Nanobody design against a stress-response A/B barrel domain

The target was a stress-response A/B barrel domain-containing protein from Pseudomonadota. The site was a largely helical surface where small hydrophobic side chains lay among polar and charged ones. Nothing here was made or assayed, and all structures and effects on binding were computed.

Target sequence: MIRHVVLIRFRSDMSEAQISAIFNELHELEGRLPGLRAITSGRSKSPEKMERGYMHGFVADFDDWDALQAYQDDLQHQNVGAKLVASAESGKEGILCFDIEVIDRAD

Starting nanobody: QVQLVESGGGLVRTGGSLRLSCAASGSTSIILFAKWYRQAPGLQREWIATIFGDGDVFYASSVEGRFTGSRENEETVYLYLNNLEPEDTAVYYCEVQRGWWDDSYWGQGTQVTVSS

Folding the sequences together gives this model.
């Protein structure tokens, strides 16, 4: 399983409603893209307060690297990606992507 | 092989309106998203609007409420400029992408001049 973690520093002029709307567009990919298991999104409520300005994010889980590639190539996802970059403080510099290969421990 | 043509610029009085267009042509002339910029003499290029593949539009605060972006189809986008002021005088540029991983394409620019 591939876990795709994305953290965003949104611009200060972005409202929570506008951010939620972008995440809702991202969630529309669930059930449409083969090998996309789930997307979860939200705002940090961490008591540790170590976000460094990355107050929002999402996690997308994929069956394998081919499923992640299909997601990256999807035009609806690319449109959402463009909205994230346009909404981020400092554009792409305000977006942190982190991909890990996760071994399921059901055995 | 993608060619971009900006048009619709011109001379207009304060309070006037113009419609700029950005049209892609070539063997695969699809605009996934387009950005409008402007550059006045002696100033840095300023982003003013982004028109997305679903027709949604983000605006810079300097033009919000006065400018309207729209998508005609997969090959053409517009920027409708209203209530123009002399400070809006600039060359307006369109930058387009056909996909996130594709290089962007720029047009030649179209001059907008707002007289007082």
């Amino acid at each position: 399983m591939i876990r795709h973690v994305v953290l965003i520093r949104f611009r200060s002029d972005m409202s929570e409603a506008q951010i939620s709307a972008i995440f809702n567009e991202l969630h529309e990919l669930e059930g449409r893209l083969p090998g996309l298991r789930a997307i979860t999104s939200g705002r940090s409520k961490s008591p540790e307060k170590m976000e460094r300005g990355y107050m929002h994010g999402f996690v997308a889980d994929f069956d394998d690297w081919d499923a992640l590639q299909a997601y990256q190539d999807d035009l609806q996802h690319q449109n959402v990606g463009a909205k994230l970059v346009a909404s981020a403080e400092s554009g792409k510099e305000g977006i942190l992507c982190f991909d890990i290969e996760v071994i399921d421990r059901a055995d | 092989q993608v060619q971009l043509v900006e048009s619709g610029g011109g001379l207009v009085r304060t309070g006037g309106s113009l419609r700029l267009s950005c049209a892609a042509s070539g063997s695969t002339s699809i605009i996934l998203f387009a950005k409008w910029y402007r550059q006045a003499p002696g100033l840095q290029r300023e982003w003013i609007a982004t028109i997305f593949g679903d027709g949604d539009v983000f605006y810079a605060s300097s033009v919000e409420g006065r400018f309207t972006g729209s998508r005609e189809n997969e090959e053409t986008v517009y920027l409708y400029l209203n209530n123009l002021e002399p400070e809006d005088t600039a060359v307006y540029y369109c930058e387009v992408q056909r996909g996130w991983w594709d290089d962007s394409y720029w047009g030649q620019g179209t001059q907008v001049t707002v007289s007082s």

Residues were numbered sequentially along each chain, not by an antibody scheme. At the start, the binder's F33 in CDR1 rested on target A82. In CDR2, F52 covered target A82, K83 and A86, F58 lay against K83 and A86, and the G53 backbone hydrogen-bonded to N79. Binder D54 and D56 formed salt bridges with target K83, although both sat near the like-charged E25. From CDR3, W100 spread over target Q78, G81, A82, V85 and K92. This design served as the current lead until another displaced it.

Round 1 tried Q97F+W101D in CDR3, and the variant was predicted to bind more weakly. Binder Q97 had made no steady contact, and W101 had only grazed target Q72 and Q78. The variant could not be placed reliably on the target, and neither mutation could be blamed alone.

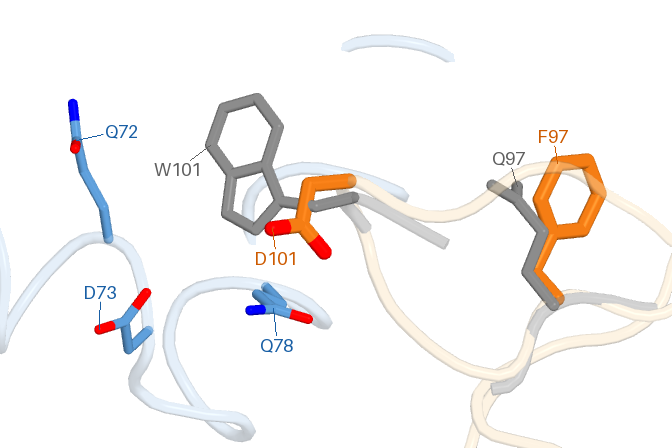
Q97F+W101D near target Q72, D73 and Q78, with old side chains in gray, new ones in orange and target residues in blue. These views use one predicted model apiece and draw its polar contacts as dashes; the text follows the consensus of the predictions, so the two can differ.

In round 2, L32Q in CDR1 was also predicted to bind more weakly. The leucine had just brushed target L75 and Q78, yet with glutamine the binding pose became uncertain. A polar amide may have suited this edge of the interface less well than a hydrocarbon.

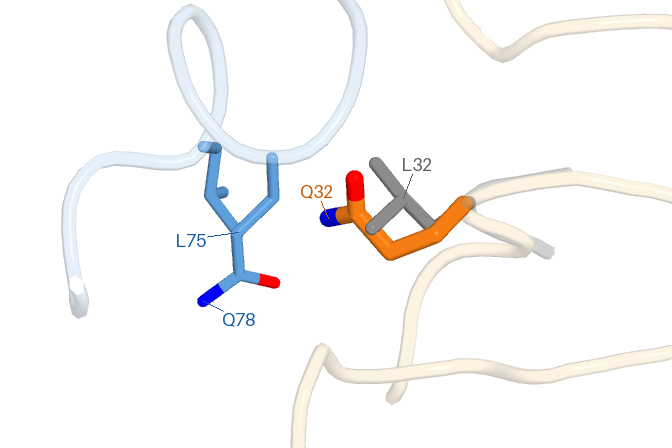
L32Q beside target L75 and Q78.

Round 3 rewrote CDR2 with F52L+G53R+D54S+D56T, giving much weaker predicted binding and no dependable pose. The mutations removed the ring over target A82, K83 and A86, put a long side chain on the backbone that bonded to N79, and took away the acids paired with K83. Any relief from repulsion by target E25 evidently did not make up the loss.

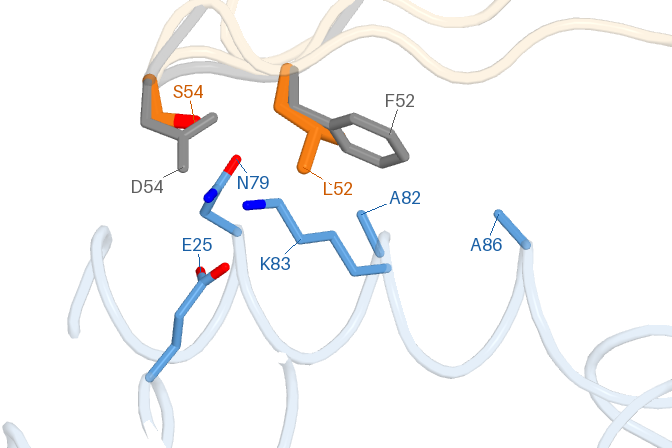
F52L and D54S with target E25, N79, A82, K83 and A86.

F52M+G53R, in round 4, was likewise predicted to bind much more weakly. The aspartates remained this time, but the complex was still poorly defined. Flexible methionine may have replaced the flat ring badly, or arginine may have crowded the approach to target N79.

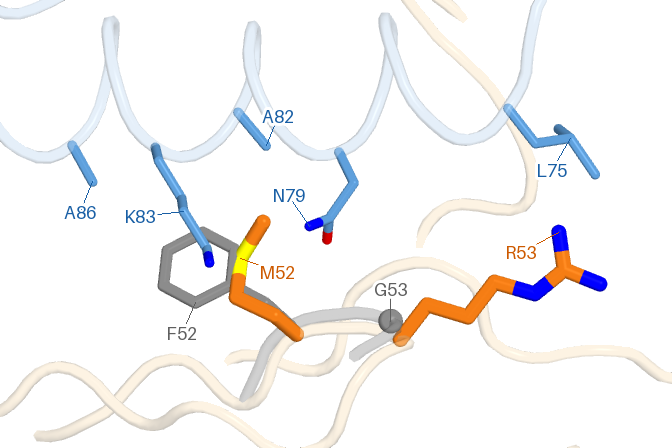
F52M+G53R with target N79, A82, K83 and A86.

Round 5 paired F52H+G53Y, and predicted binding again fell steeply, with no settled pose. Histidine kept a ring facing the target's alanines, but a smaller and more polar one, while tyrosine added bulk where glycine had none. Their effects could not be separated.

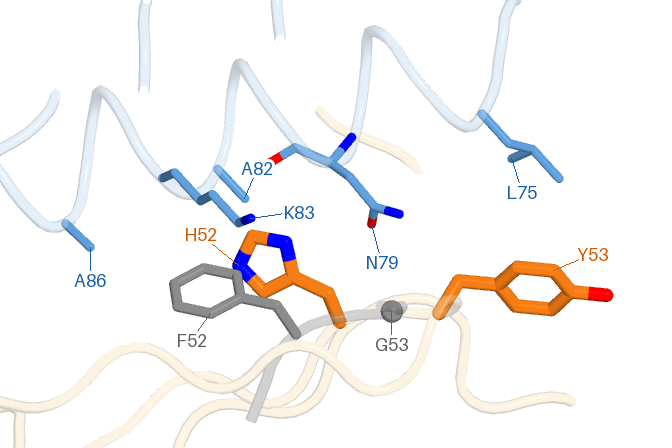
F52H+G53Y with target N79, A82, K83 and A86.

Round 6 made F52Y alone, which was predicted to bind far more weakly. A single added hydroxyl was enough to leave the pose unresolved. The phenylalanine had lain against target A82, A86 and K83, and this largely hydrocarbon surface probably offered neither room nor a partner for a polar tip.

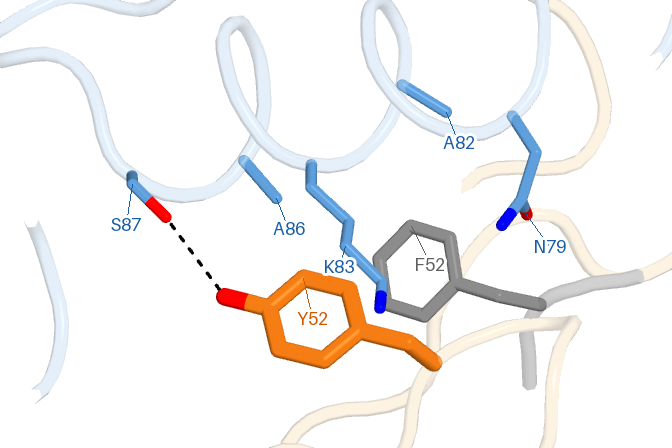
F52Y among target N79, A82, K83, A86 and S87.

Round 7 combined S29V+W100Y+W101D+D102E and was predicted to bind much more tightly, so it became the current lead. Y100 still packed on target G81, A82 and V85, and it hydrogen-bonded to the backbone of Q78 and A82. D101 formed a salt bridge with target K92, a lysine that W100 had only packed against. Binder positions 29 and 102 made no steady contact before or after.

The nanobody also shifted. Its F33 moved from target A82 to V85 and A86, L32 settled on A82, F52 left A82, and G53 lost its bond to N79. The new charge pair and the repacking were plausible sources of the gain, but no mutation was isolated, and W101D had also been part of the weaker variant in round 1.

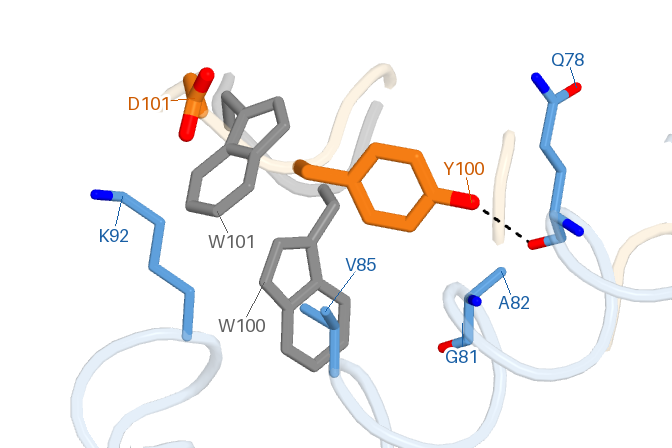
W100Y and W101D with target Q78, G81, A82, V85 and K92.

In round 8, F52W was predicted to bind much more weakly than the new lead. Phenylalanine had packed on target K83 and A86, whereas tryptophan yielded no trustworthy pose. Like the tyrosine result, this suggested a closely fitted space that an aromatic ring of another shape could not use.

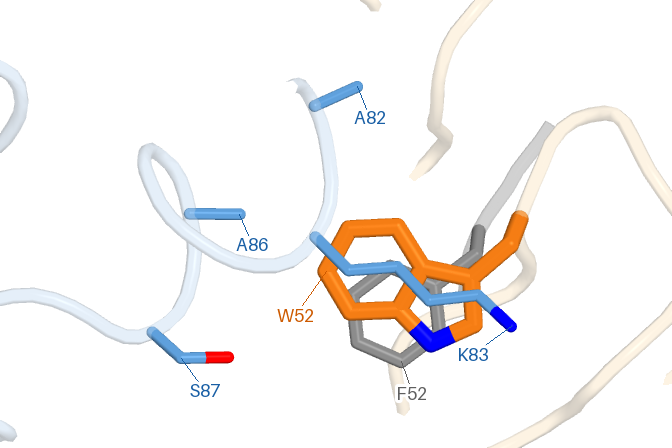
F52W next to target A82, K83, A86 and S87.

Round 9 introduced I30Y+G53A+Q97F+G99K, with weaker predicted binding. K99 gained a salt bridge to target D73 and packed on Q78, while A53 packed and hydrogen-bonded at N79. Y30 made no steady contact, and F97 lost the light touch Q97 had on V85. Meanwhile, binder F33 slid off target V85 and A86 back to A82, and L32 moved from A82 to Q78. The new contacts apparently did not pay for that rearrangement.

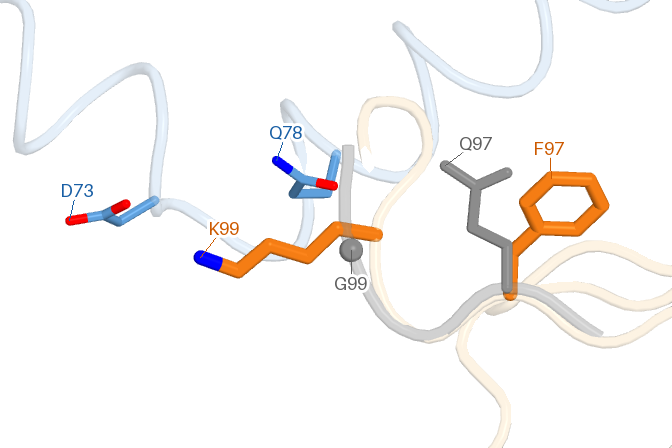
G99K and Q97F with target D73 and Q78.

D103E in CDR3, the mutation of round 10, was predicted to bind far more weakly. Neither acid held a steady contact with the target, so direct interactions did not explain the result. The pose moved, however, and binder F33 again traded target V85 and A86 for A82. The extra methylene may have acted through the shape of the loop.

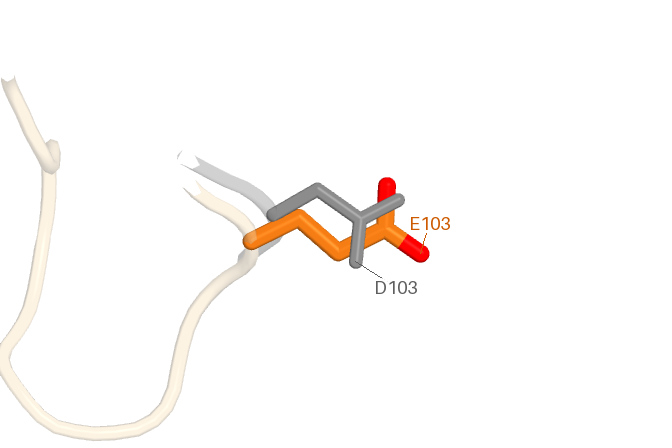
D103E, with no target residue close enough to be drawn.

Round 11 tested L32V, and the prediction was for much weaker binding. Leucine had packed on target A82, but the shorter valine only skimmed Q78. Binder F33 and F52 moved onto A82, F33 gave up V85 and A86, and G53 regained its bond to N79. Leucine's reach seemed to help hold the arrangement adopted in round 7.

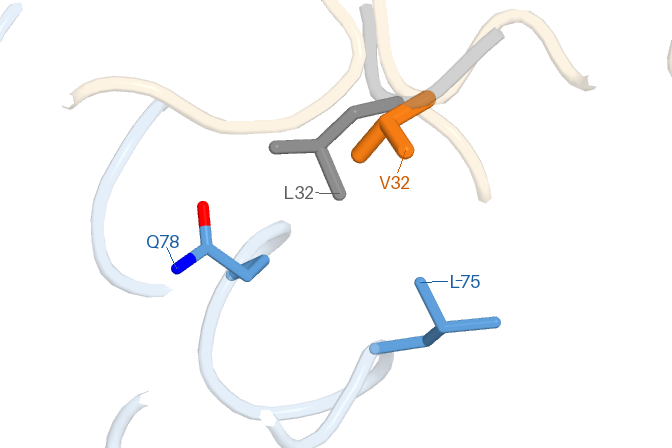
L32V near target L75 and Q78.

Round 12 brought I30F+Y100R, which was predicted to bind more tightly and took over as the current lead. Binder position 30, in CDR1, stayed without steady contact. R100 kept only the packing on target V85, presumably through its hydrocarbon stem, and gave up tyrosine's hydrogen bonds and its packing on G81 and A82. The contacts offered no clear reason for the gain.

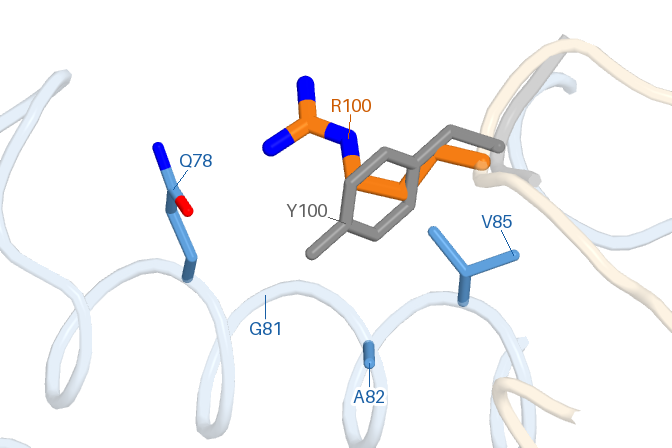
Y100R with target Q78, G81, A82 and V85.

In round 13, Y59F in CDR2 was predicted to bind about as tightly as the current lead and was not kept. Both residues hydrogen-bonded to target Q18 through their own backbone, an interaction that did not need the tyrosine hydroxyl.

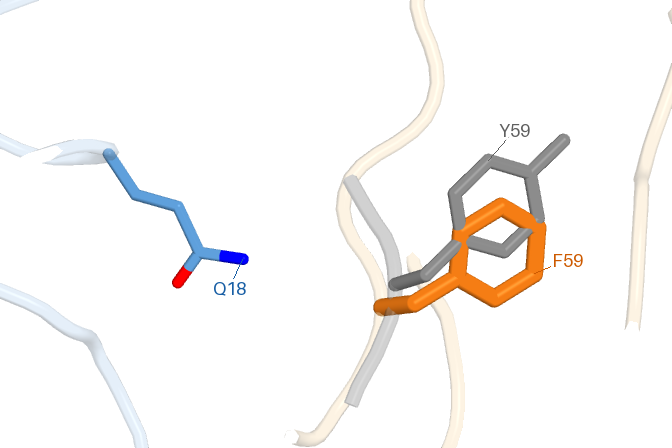
Y59F beside target Q18.

Round 14 applied F52L by itself, and the variant was predicted to bind much more weakly. With leucine replacing the ring on target K83 and A86, no reliable pose emerged. Hydrophobicity alone seemed insufficient: leucine, tyrosine and tryptophan had each now lost as single mutations, pointing to a need for phenylalanine's particular size and flat shape.

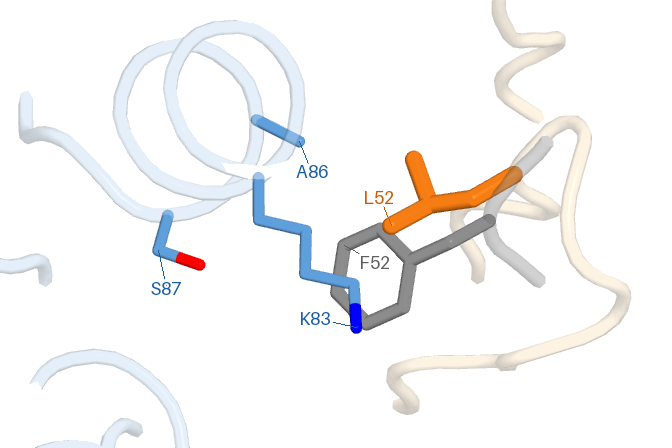
F52L against target K83, A86 and S87.

L32I followed in round 15, with far weaker predicted binding. Leucine had packed on target A82, and its isomer left the placement uncertain. Isoleucine, like valine, branches close to the backbone. Together with the glutamine result, this suggested that the position needed a nonpolar side chain that branched farther out.

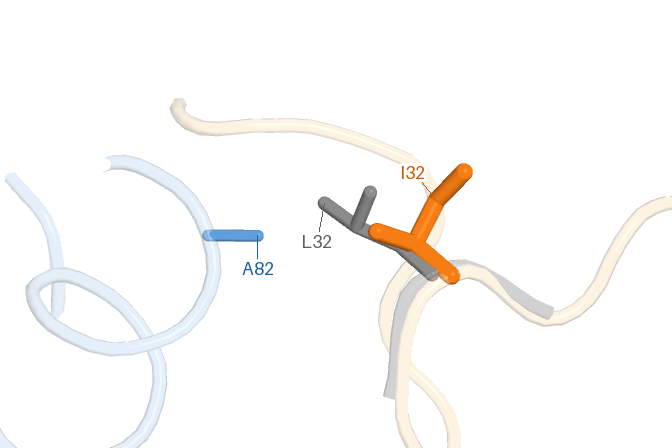
L32I facing target A82.

Round 16 made F33Y+K35I+D54F+F58Y, which was predicted to bind much more weakly and had no well-defined pose. In the current lead, F33 packed on target V85 and A86, while F58 now lay against M14, Q18, A21 and I22. Both rings received hydroxyls on mostly nonpolar surfaces. K35I removed a hydrogen bond to the backbone of target A86, and D54F removed one to N79 along with a salt bridge to K83. These losses may have outweighed relief from the like charges of target R11 and E25, though no single cause was established.

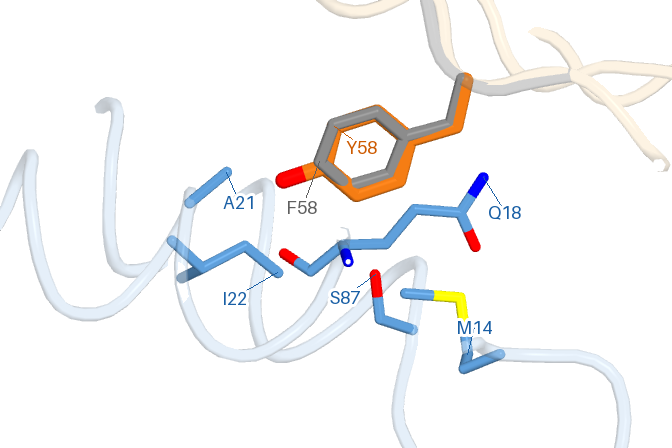
F58Y with target M14, Q18, A21, I22 and S87.

In round 17, R100Y was predicted to bind far more weakly. Tyrosine recovered its hydrogen bonds to the backbone of target Q78 and A82 and its packing on G81 and A82, so a richer set of contacts accompanied a poorer result. Because F30 stayed in place, this reversal pointed to Y100R, rather than I30F, as the useful change in round 12.

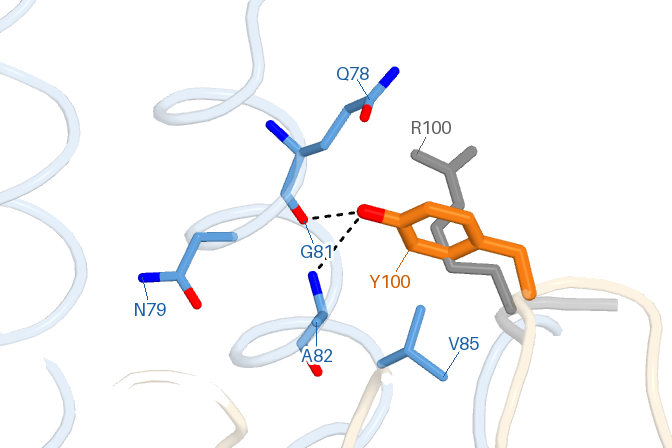
R100Y with target Q78, N79, G81, A82 and V85.

Round 18 tried R100I, and the variant was predicted to bind more tightly, becoming the current lead. Like arginine, isoleucine packed only on target V85. A compact hydrocarbon may have matched that valine better than a long, flexible chain bringing a positive charge near target K92. Since arginine had itself outdone tyrosine, the position appeared to favor aliphatic packing over a broad ring.

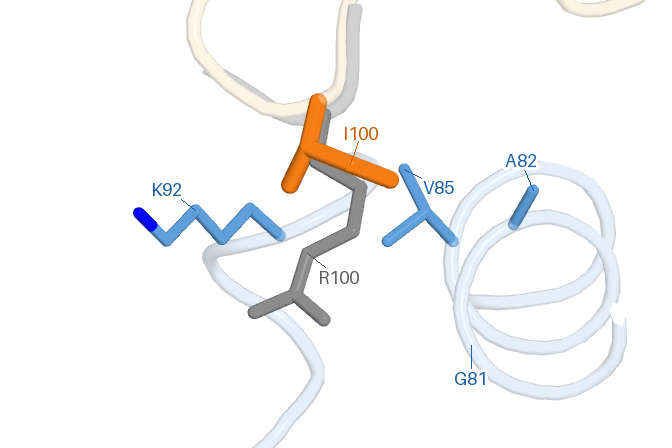
R100I with target G81, A82, V85 and K92.

For F33I+T50G, in round 19, much weaker binding was predicted, and the mutations were dropped. I33 sat on target A82 rather than V85 and A86, and G50 in CDR2 lost threonine's faint contact with R11 and A86. As the pose shifted, binder L32 left A82 and K35 lost its bond to the A86 backbone. Losing the ring was a plausible cause, but T50G could have contributed.

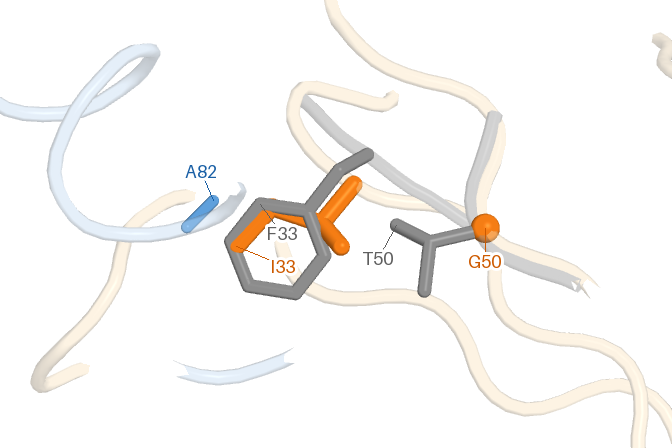
F33I+T50G near target A82.

The best design overall was that of round 18, carrying S29V+I30F+W100I+W101D+D102E relative to the start. It was predicted to bind much more tightly than the starting nanobody, with a confidently modelled interface.

Final sequence: QVQLVESGGGLVRTGGSLRLSCAASGSTVFILFAKWYRQAPGLQREWIATIFGDGDVFYASSVEGRFTGSRENEETVYLYLNNLEPEDTAVYYCEVQRGIDEDSYWGQGTQVTVSS

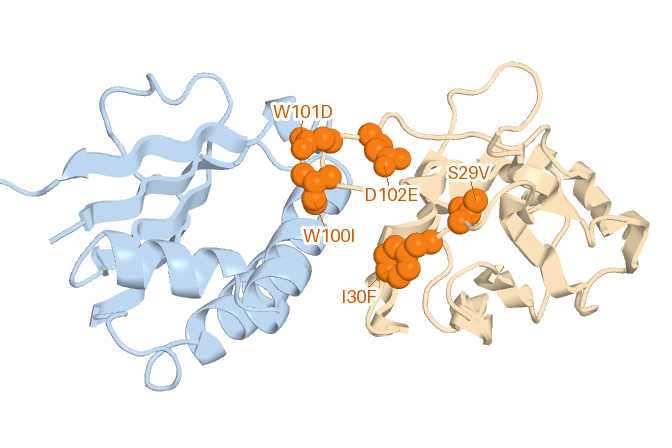
The final complex, with the target in pale blue, the binder in pale orange and the side chains that differ from the start as orange spheres.

The predictions favored closely fitted hydrophobic side chains along the target helix bearing A82, K83, V85 and A86. These were binder L32 on A82, F33 on V85 and A86, F52 on K83 and A86, and I100 on V85. Single mutations supported leucine at 32, phenylalanine at 52 and isoleucine at 100, while phenylalanine at 33 was tested only in combinations. Binder F58 extended the packing to target M14, Q18 and I22, and framework W47 rested on D13.

Around this core, the favored design placed acids opposite the target's lysines, with D54 and D56 at K83 and D101 at K92. Hydrogen bonds ran from binder D54 to target N79, from K35 to the A86 backbone, and from the backbone of position 59, either tyrosine or phenylalanine, to Q18. Like charges near target E25 and R11 were tolerated.

The predictions argued against replacing F52, putting polar or beta-branched residues at 32, returning to tyrosine at 100, or lengthening D103 despite its lack of steady contact. Variants in which F33 slipped back onto target A82 consistently fared worse, even when they picked up new hydrogen bonds or a salt bridge.